The target is a bacterial PspA-associated domain-containing protein.

Target sequence: MIVRVSNEGQYRIPDEHQGPLNELDNAVVAAVEADDEDRFHESFEELLQFIRTNGVAVGDDEIESSDVIVPPADLTLTEAAAEFTGDGLIPD

Starting nanobody binder, numbered sequentially along the chain: EVQLVESGGGVVQPGGSLRLSCAASGFTSSIGLDYWYRQAAGIERELIASIEKSGSTNYVDSVKGRFTISRDNSENTMYLQMNSLRAEDTGLYYCARLTVIRGFVTGQKLYWGQGTLVTVSS

Predicted complex (target, then binder):
Amino acid sequence: MIVRVSNEGQYRIPDEHQGPLNELDNAVVAAVEADDEDRFHESFEELLQFIRTNGVAVGDDEIESSDVIVPPADLTLTEAAAEFTGDGLIPD
Amino acid sequence: EVQLVESGGGVVQPGGSLRLSCAASGFTSSIGLDYWYRQAAGIERELIASIEKSGSTNYVDSVKGRFTISRDNSENTMYLQMNSLRAEDTGLYYCARLTVIRGFVTGQKLYWGQGTLVTVSS
Repeated sequence: MIVRVSNEGQYRIPDEHQGPLNELDNAVVAAVEADDEDRFHESFEELLQFIRTNGVAVGDDEIESSDVIVPPADLTLTEAAAEFTGDGLIPD
Repeated sequence: EVQLVESGGGVVQPGGSLRLSCAASGFTSSIGLDYWYRQAAGIERELIASIEKSGSTNYVDSVKGRFTISRDNSENTMYLQMNSLRAEDTGLYYCARLTVIRGFVTGQKLYWGQGTLVTVSS
């Protein structure tokens, strides 16, 4: 899996880390759904640190398409909630 | 309904220029990553440039200094300015958008346009 962290770069996440990465993402979604600002910031920072720690940085001489883009750590709970509604015209 | 529509392809001589456009509609996410890809006959589709909604850009070495990706957020349109075109730039050019549906890892989707043809020939 190739993850881009907005304005930071790309990381390759080994298959063995995808399960834990998905669990961290689910914790972020749960915090947003609970409207819990402290829990959101804690879980989102943990998600970002996991990507940085367990990912392999993709160098500047190698451009790859990202499977996902993760916003920067200063994203607010309100902004995250607006992204996760699923009420728009986007399928799925 | 989400849609990406490319335009601006055509026939041009080597050394010429083209500007491609990608009009996006129906997208509600403010988080995303836009791409230009190209596909020559008999070759896998290759990523050539990307732009984040913030304006941060990346290019493959073969187009650096010749191609410029940009976006107009007020019109939800992405562009590819192609200068100093070469025969090897011939191919079908696609725009693509990676966007958030739900969750930053488990709920993203990549959408594709239908492509616009660029032919560089003398």

Every structure and change in binding here is a prediction, with nothing measured in the lab.

Does p.Thr28Val + p.Glu52Thr + p.Gln108Trp raise the nanobody's predicted binding? It doesn't; it lowers it sharply, and the starting design remains the incumbent, the best so far. Originally, binder Glu52 forms a salt bridge with target Arg4, Gln108 hydrogen-bonds to the backbone of target Ile69, and Thr28 only grazes the surface. The variant has no reliable modelled position, so its contacts cannot tell us which mutation hurts.

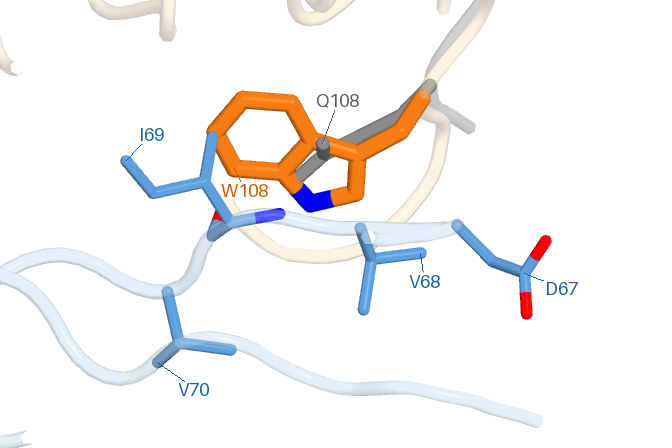
The p.Gln108Trp mutation laid onto the earlier pose, with the old side chain gray, the new one orange and target residues Asp67 to Val70 blue. Dashes in these pictures mark polar contacts in a single prediction; the text follows the consensus of the predictions, so the two can differ.

If we introduce p.Glu52Asp + p.Ser56Tyr + p.Ile101Val, does predicted binding go down? Yes, it drops, and the incumbent stays. Binder Ser56 and Ile101 make little contact beforehand, while aspartate shortens the acid that reaches target Arg4. Again the variant cannot be placed with confidence, leaving the cause open.

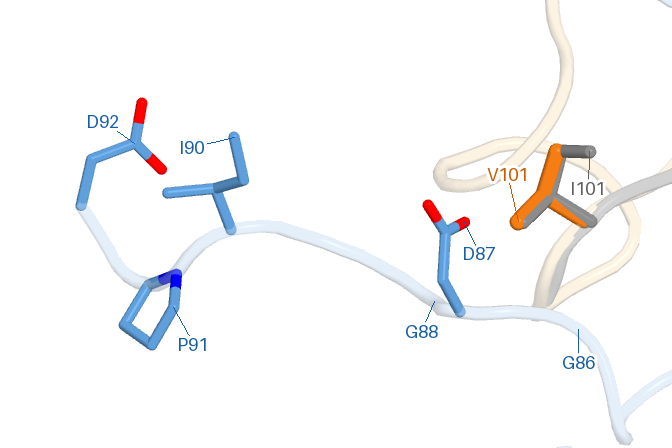
The p.Ile101Val mutation with target Gly86, Asp87 and Gly88.

Does p.Leu33Glu do anything to binding at all? Yes, it is predicted to strengthen it. In the binder's first binding loop, CDR1, leucine rests against target Arg4 and Ile69. Glutamate keeps both contacts and adds a salt bridge to Arg4 and a hydrogen bond to target Ser66. An acid probably suits this spot because it answers the arginine's positive charge. This variant becomes the incumbent.

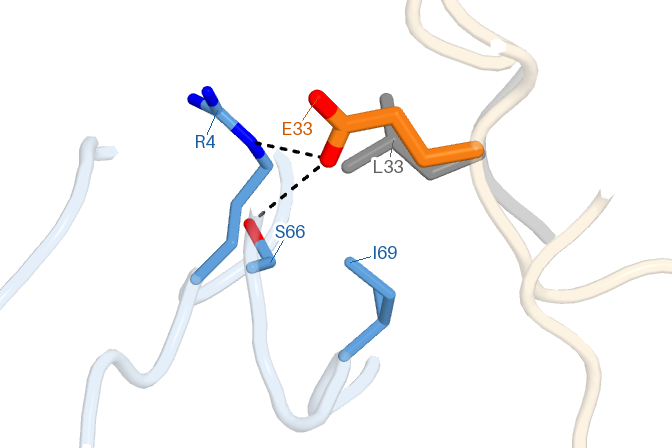
The p.Leu33Glu mutation with target Arg4, Ser66 and Ile69.

Would p.Ser29Gly be a gain or a loss for binding? A predicted loss, so serine stays. This CDR1 residue hydrogen-bonds to target Glu83, and glycine has no hydroxyl to offer. The backbone of binder Ile31 picks up a bond to Glu83, apparently without making up the difference.

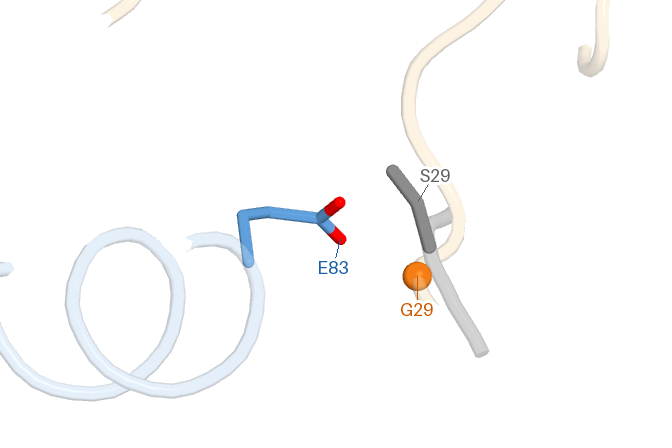
The p.Ser29Gly mutation beside target Glu83.

Is p.Glu33Asp + p.Tyr59Phe + p.Gly103Asp at least as good as the incumbent? Yes, its predicted binding is about equal, though it is not carried forward. Binder Asp33 keeps the bridge to target Arg4 but loses the bond to Ser66, and either ring at position 59 merely brushes target Ile63. In CDR3, Asp103 touches target Val29 and Asp25, bringing two negative charges close. These effects may be small, or they may cancel.

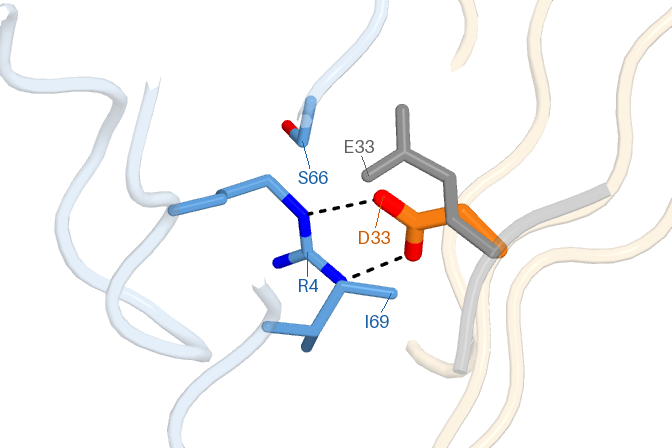
The p.Glu33Asp mutation with target Arg4, Ser66 and Ile69.

How does p.Val100His + p.Arg102Tyr + p.Gly103Ser alter the interaction? It enhances predicted binding, and all three CDR3 mutations join the incumbent. His100 keeps valine's contact with target Phe84 and adds a hydrogen bond to target Glu83. Tyr102 gives up arginine's salt bridge to the target's own Glu33 and lies against target Gly88. Ser103 hydrogen-bonds to target Asp25, which glycine hardly reached. Offering donors to these acids plausibly helps, but this step isolates no single mutation.

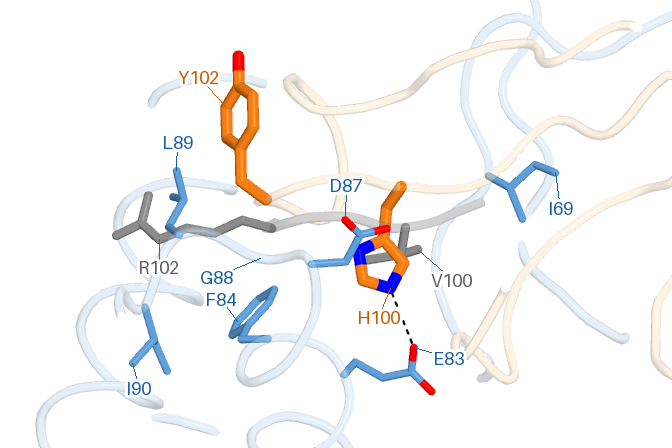
The p.Arg102Tyr + p.Val100His mutations with target Glu83, Phe84 and Gly88.

Does p.Ser29Gly raise predicted binding in this new background? It doesn't; it lowers it greatly and is dropped. The hydrogen bond to target Glu83 disappears again, and this time binder Glu52 and Ser54 also lose their bonds to target Asn7. Two losses from the same lone mutation suggest that the hydroxyl matters, although glycine's flexibility could contribute.

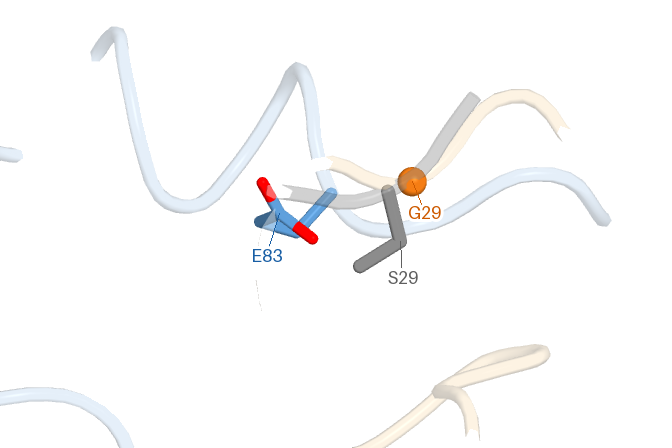
The p.Ser29Gly mutation and target Glu83.

So if we introduce p.Glu52Val, does predicted binding go down? No, it holds about steady, and the incumbent keeps Glu52. Valine at this CDR2 position still touches target Arg4, but the salt bridge goes, as do the bonds from binder positions 52 and 54 to target Asn7. That bridge seems dispensable, perhaps because binder Glu33 already pairs with the same arginine.

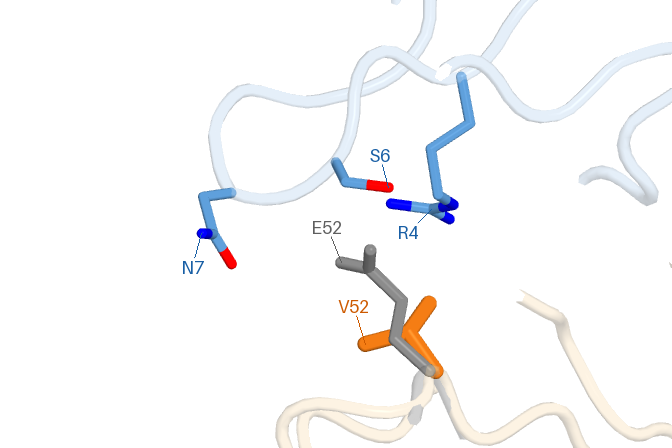
The p.Glu52Val mutation with target Arg4, Ser6 and Asn7.

Does p.Leu98Met + p.Val105Ala + p.Gln108Asn make any difference? Yes, it strengthens predicted binding, and these CDR3 mutations are carried forward. Met98 keeps leucine's contacts with target Asp67 and Ile69 but leaves Ser66. Ala105 no longer reaches target Leu47 or Val68, yet retains the backbone bond to target Asp25. Asn108, like glutamine, bonds to the backbone of target Ile69. The contacts don't explain the gain, though smaller side chains at 105 and 108 might let the loop settle more comfortably.

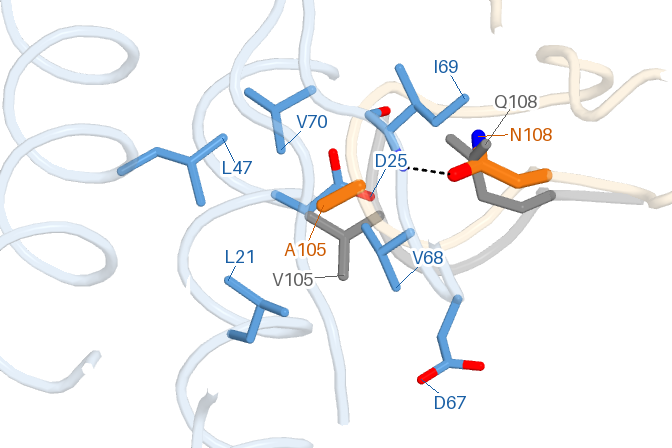
The p.Val105Ala + p.Gln108Asn mutations with target Asp25, Leu47, Val68 and Ile69.

Would p.Thr28Asn + p.Ile31Arg + p.Ser103Trp be a gain or a loss? A large loss in predicted binding, so none is kept. Binder Asn28 loses threonine's bond to the backbone of target Gly86. Arg31 trades isoleucine's packing against target Pro71 and Glu83 for a salt bridge to the latter, and Trp103 touches target Asp25 without serine's hydrogen bond. The binder shifts, and its Ser29 and Ser30 lose bonds to target Glu83. The added bulk may cost more than the new bridge returns.

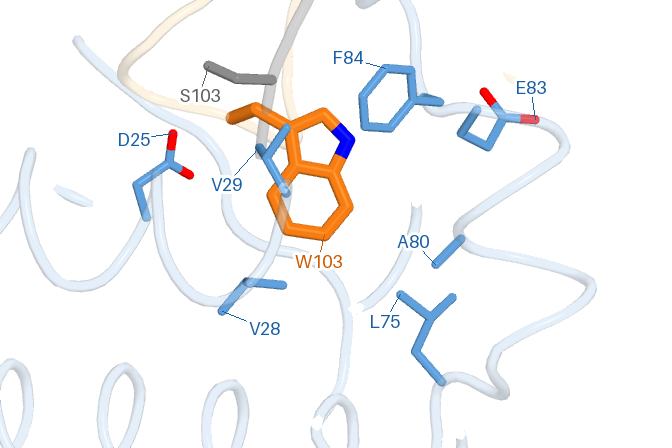
The p.Ser103Trp mutation with target Asp25, Val28, Val29 and Phe84.

With the incumbent as the bar, does p.Ser29Leu + p.Ser54Ile + p.Tyr59Val clear it? No, its predicted binding falls far short. Binder Leu29 cannot make serine's bond to target Glu83, and Ile54 exchanges a hydrogen bond to target Asn7 for packing against Ser6, Asn7 and Pro72. Position 59 stays marginal. The binder moves, plausibly because greasy side chains have replaced polar anchors.

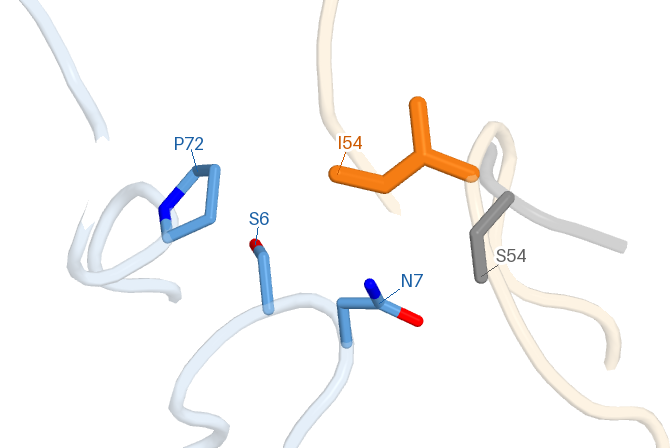
The p.Ser54Ile mutation with target Ser6, Asn7 and Pro72.

How does p.Ser29Tyr + p.Glu33Tyr + p.Tyr102Ile change the interaction? Predicted binding is greatly diminished, and the incumbent stands. The mutations remove the binder's Ser29 and Glu33, partners of target Glu83 and Arg4, along with Tyr102, which by now only skims target Phe84. Losing the first two is a reasonable suspect, but there is no trustworthy pose to check.

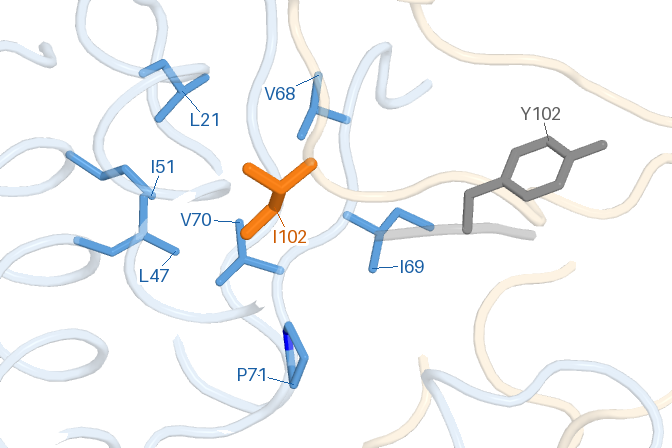
The p.Tyr102Ile mutation laid onto the earlier pose, with target Val68 to Pro71.

Does p.Glu52Asp + p.Asn58Lys + p.Ser103Gly raise predicted binding? It doesn't; it lowers it, and the variant is set aside. Binder Asp52 still bridges to target Arg4 but loses the Asn7 backbone. In CDR2, Lys58 keeps asparagine's bond to the backbone of target Glu62 and adds one to Gly59. Gly103 swaps serine's bond to target Asp25 for a backbone bond to Phe84. Binder Ser29 and Ser54 also lose their hydrogen bonds, so the losses may simply outweigh the additions.

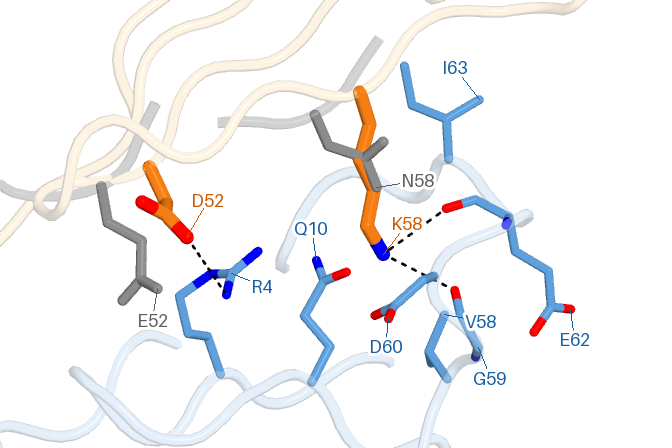
The p.Asn58Lys + p.Glu52Asp mutations with target Arg4, Gly59, Glu62 and Ile63.

If we introduce p.Ser29Tyr + p.Ser103Asn + p.Ala105Phe, does predicted binding fall? Yes, it drops, leaving the incumbent in place. Binder Phe105 reaches well beyond alanine, touching target Val3, Leu21, Leu47 and Val68. But Tyr29 loses the bond to target Glu83, and Asn103 rests against target Val29 instead of bonding to Asp25. Extra hydrophobic contact does not appear to make up for the missing serines.

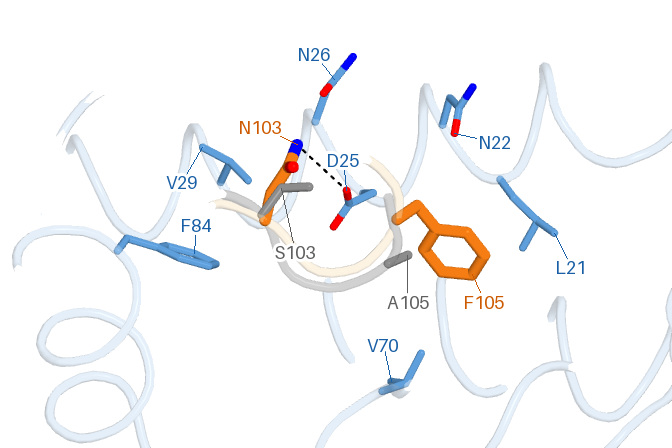
The p.Ala105Phe + p.Ser103Asn mutations with target Leu21, Asp25 and Val29.

Does p.Glu52Asp + p.Asn58Lys + p.Ala105Val affect binding at all? Yes, it is predicted to weaken it, and is not kept. Binder Asp52 again loses target Asn7, and Lys58 again gains target Gly59. Val105 adds packing against target Leu21 and Leu47, while binder Ser54 loses its hydrogen bond. Asp52 and Lys58 have now fared poorly together twice, which casts suspicion on the pair without singling out either.

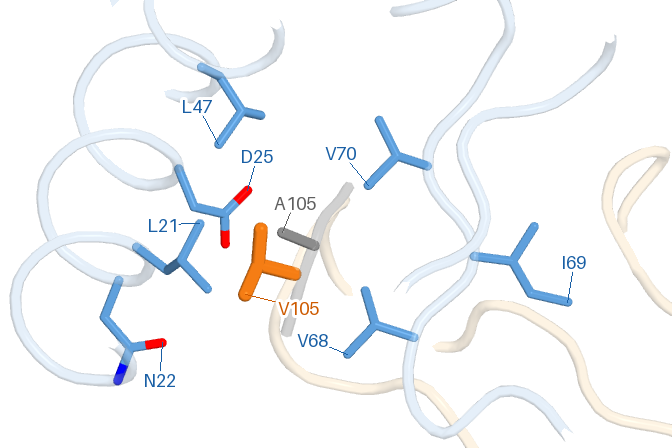
The p.Ala105Val mutation with target Leu21, Asp25 and Leu47.

Would p.Glu52Asp + p.His100Val + p.Asn108Gln be a gain or a loss? A large predicted loss. In the incumbent, binder His100 and Asn108 both hydrogen-bond to the backbone of target Ile69. Val100 only leans against that residue, Gln108 contacts target Asp67 instead, and Asp52 keeps target Arg4 but not Asn7. The pose changes, and binder Phe104 leaves target Val28 and Pro71. The lost backbone bonds may have been holding CDR3 in place.

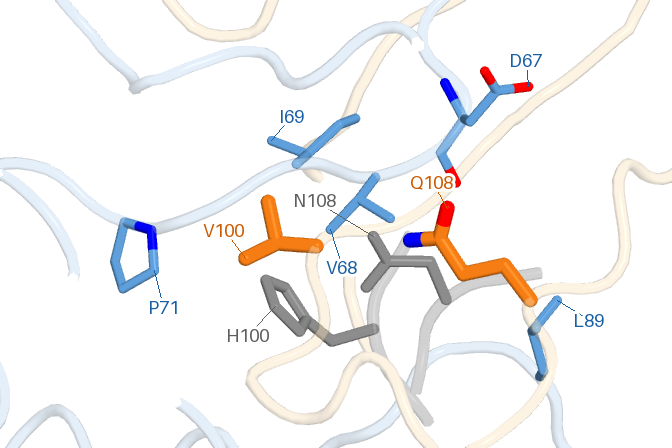
The p.Asn108Gln + p.His100Val mutations with target Asp67, Val68 and Ile69.

The best design overall carries p.Leu33Glu + p.Leu98Met + p.Val100His + p.Arg102Tyr + p.Gly103Ser + p.Val105Ala + p.Gln108Asn. It is predicted to bind far better than the start, with moderate confidence in the modelled interface.

Final sequence: EVQLVESGGGVVQPGGSLRLSCAASGFTSSIGEDYWYRQAAGIERELIASIEKSGSTNYVDSVKGRFTISRDNSENTMYLQMNSLRAEDTGLYYCARMTHIYSFATGNKLYWGQGTLVTVSS

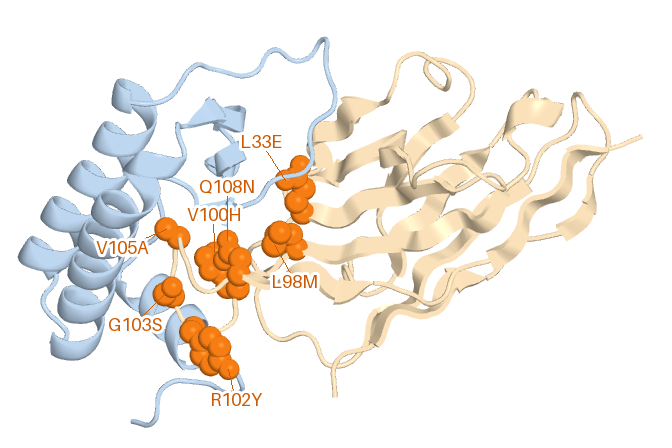
The final complex, with the target pale blue, the binder pale orange and side chains that differ from the start as orange spheres.

What does this target want from a binder? The predictions favor well-placed polar groups. The clearest cases are an acid at binder position 33, facing target Arg4, and serine at 29, facing target Glu83. In CDR3 they favor Ser103 donating a hydrogen bond to target Asp25, His100 and Asn108 bonding to the backbone of target Ile69, Met98 for packing and a small Ala105, though these were only favored in groups. Binder Phe104, never varied, supplies hydrophobic contact with target Val28, Val32, Phe40, Pro71 and Ala80. Binder position 52 can do without its charge when Glu33 is present.

The predictions argue against replacing binder Ser29 and, less directly, against combinations that put aspartate at 52 or bulkier residues at 103 or 105. Extra packing or a new salt bridge appears to be a poor trade when it comes with losing the hydrogen bonds to target Glu83 and Asp25.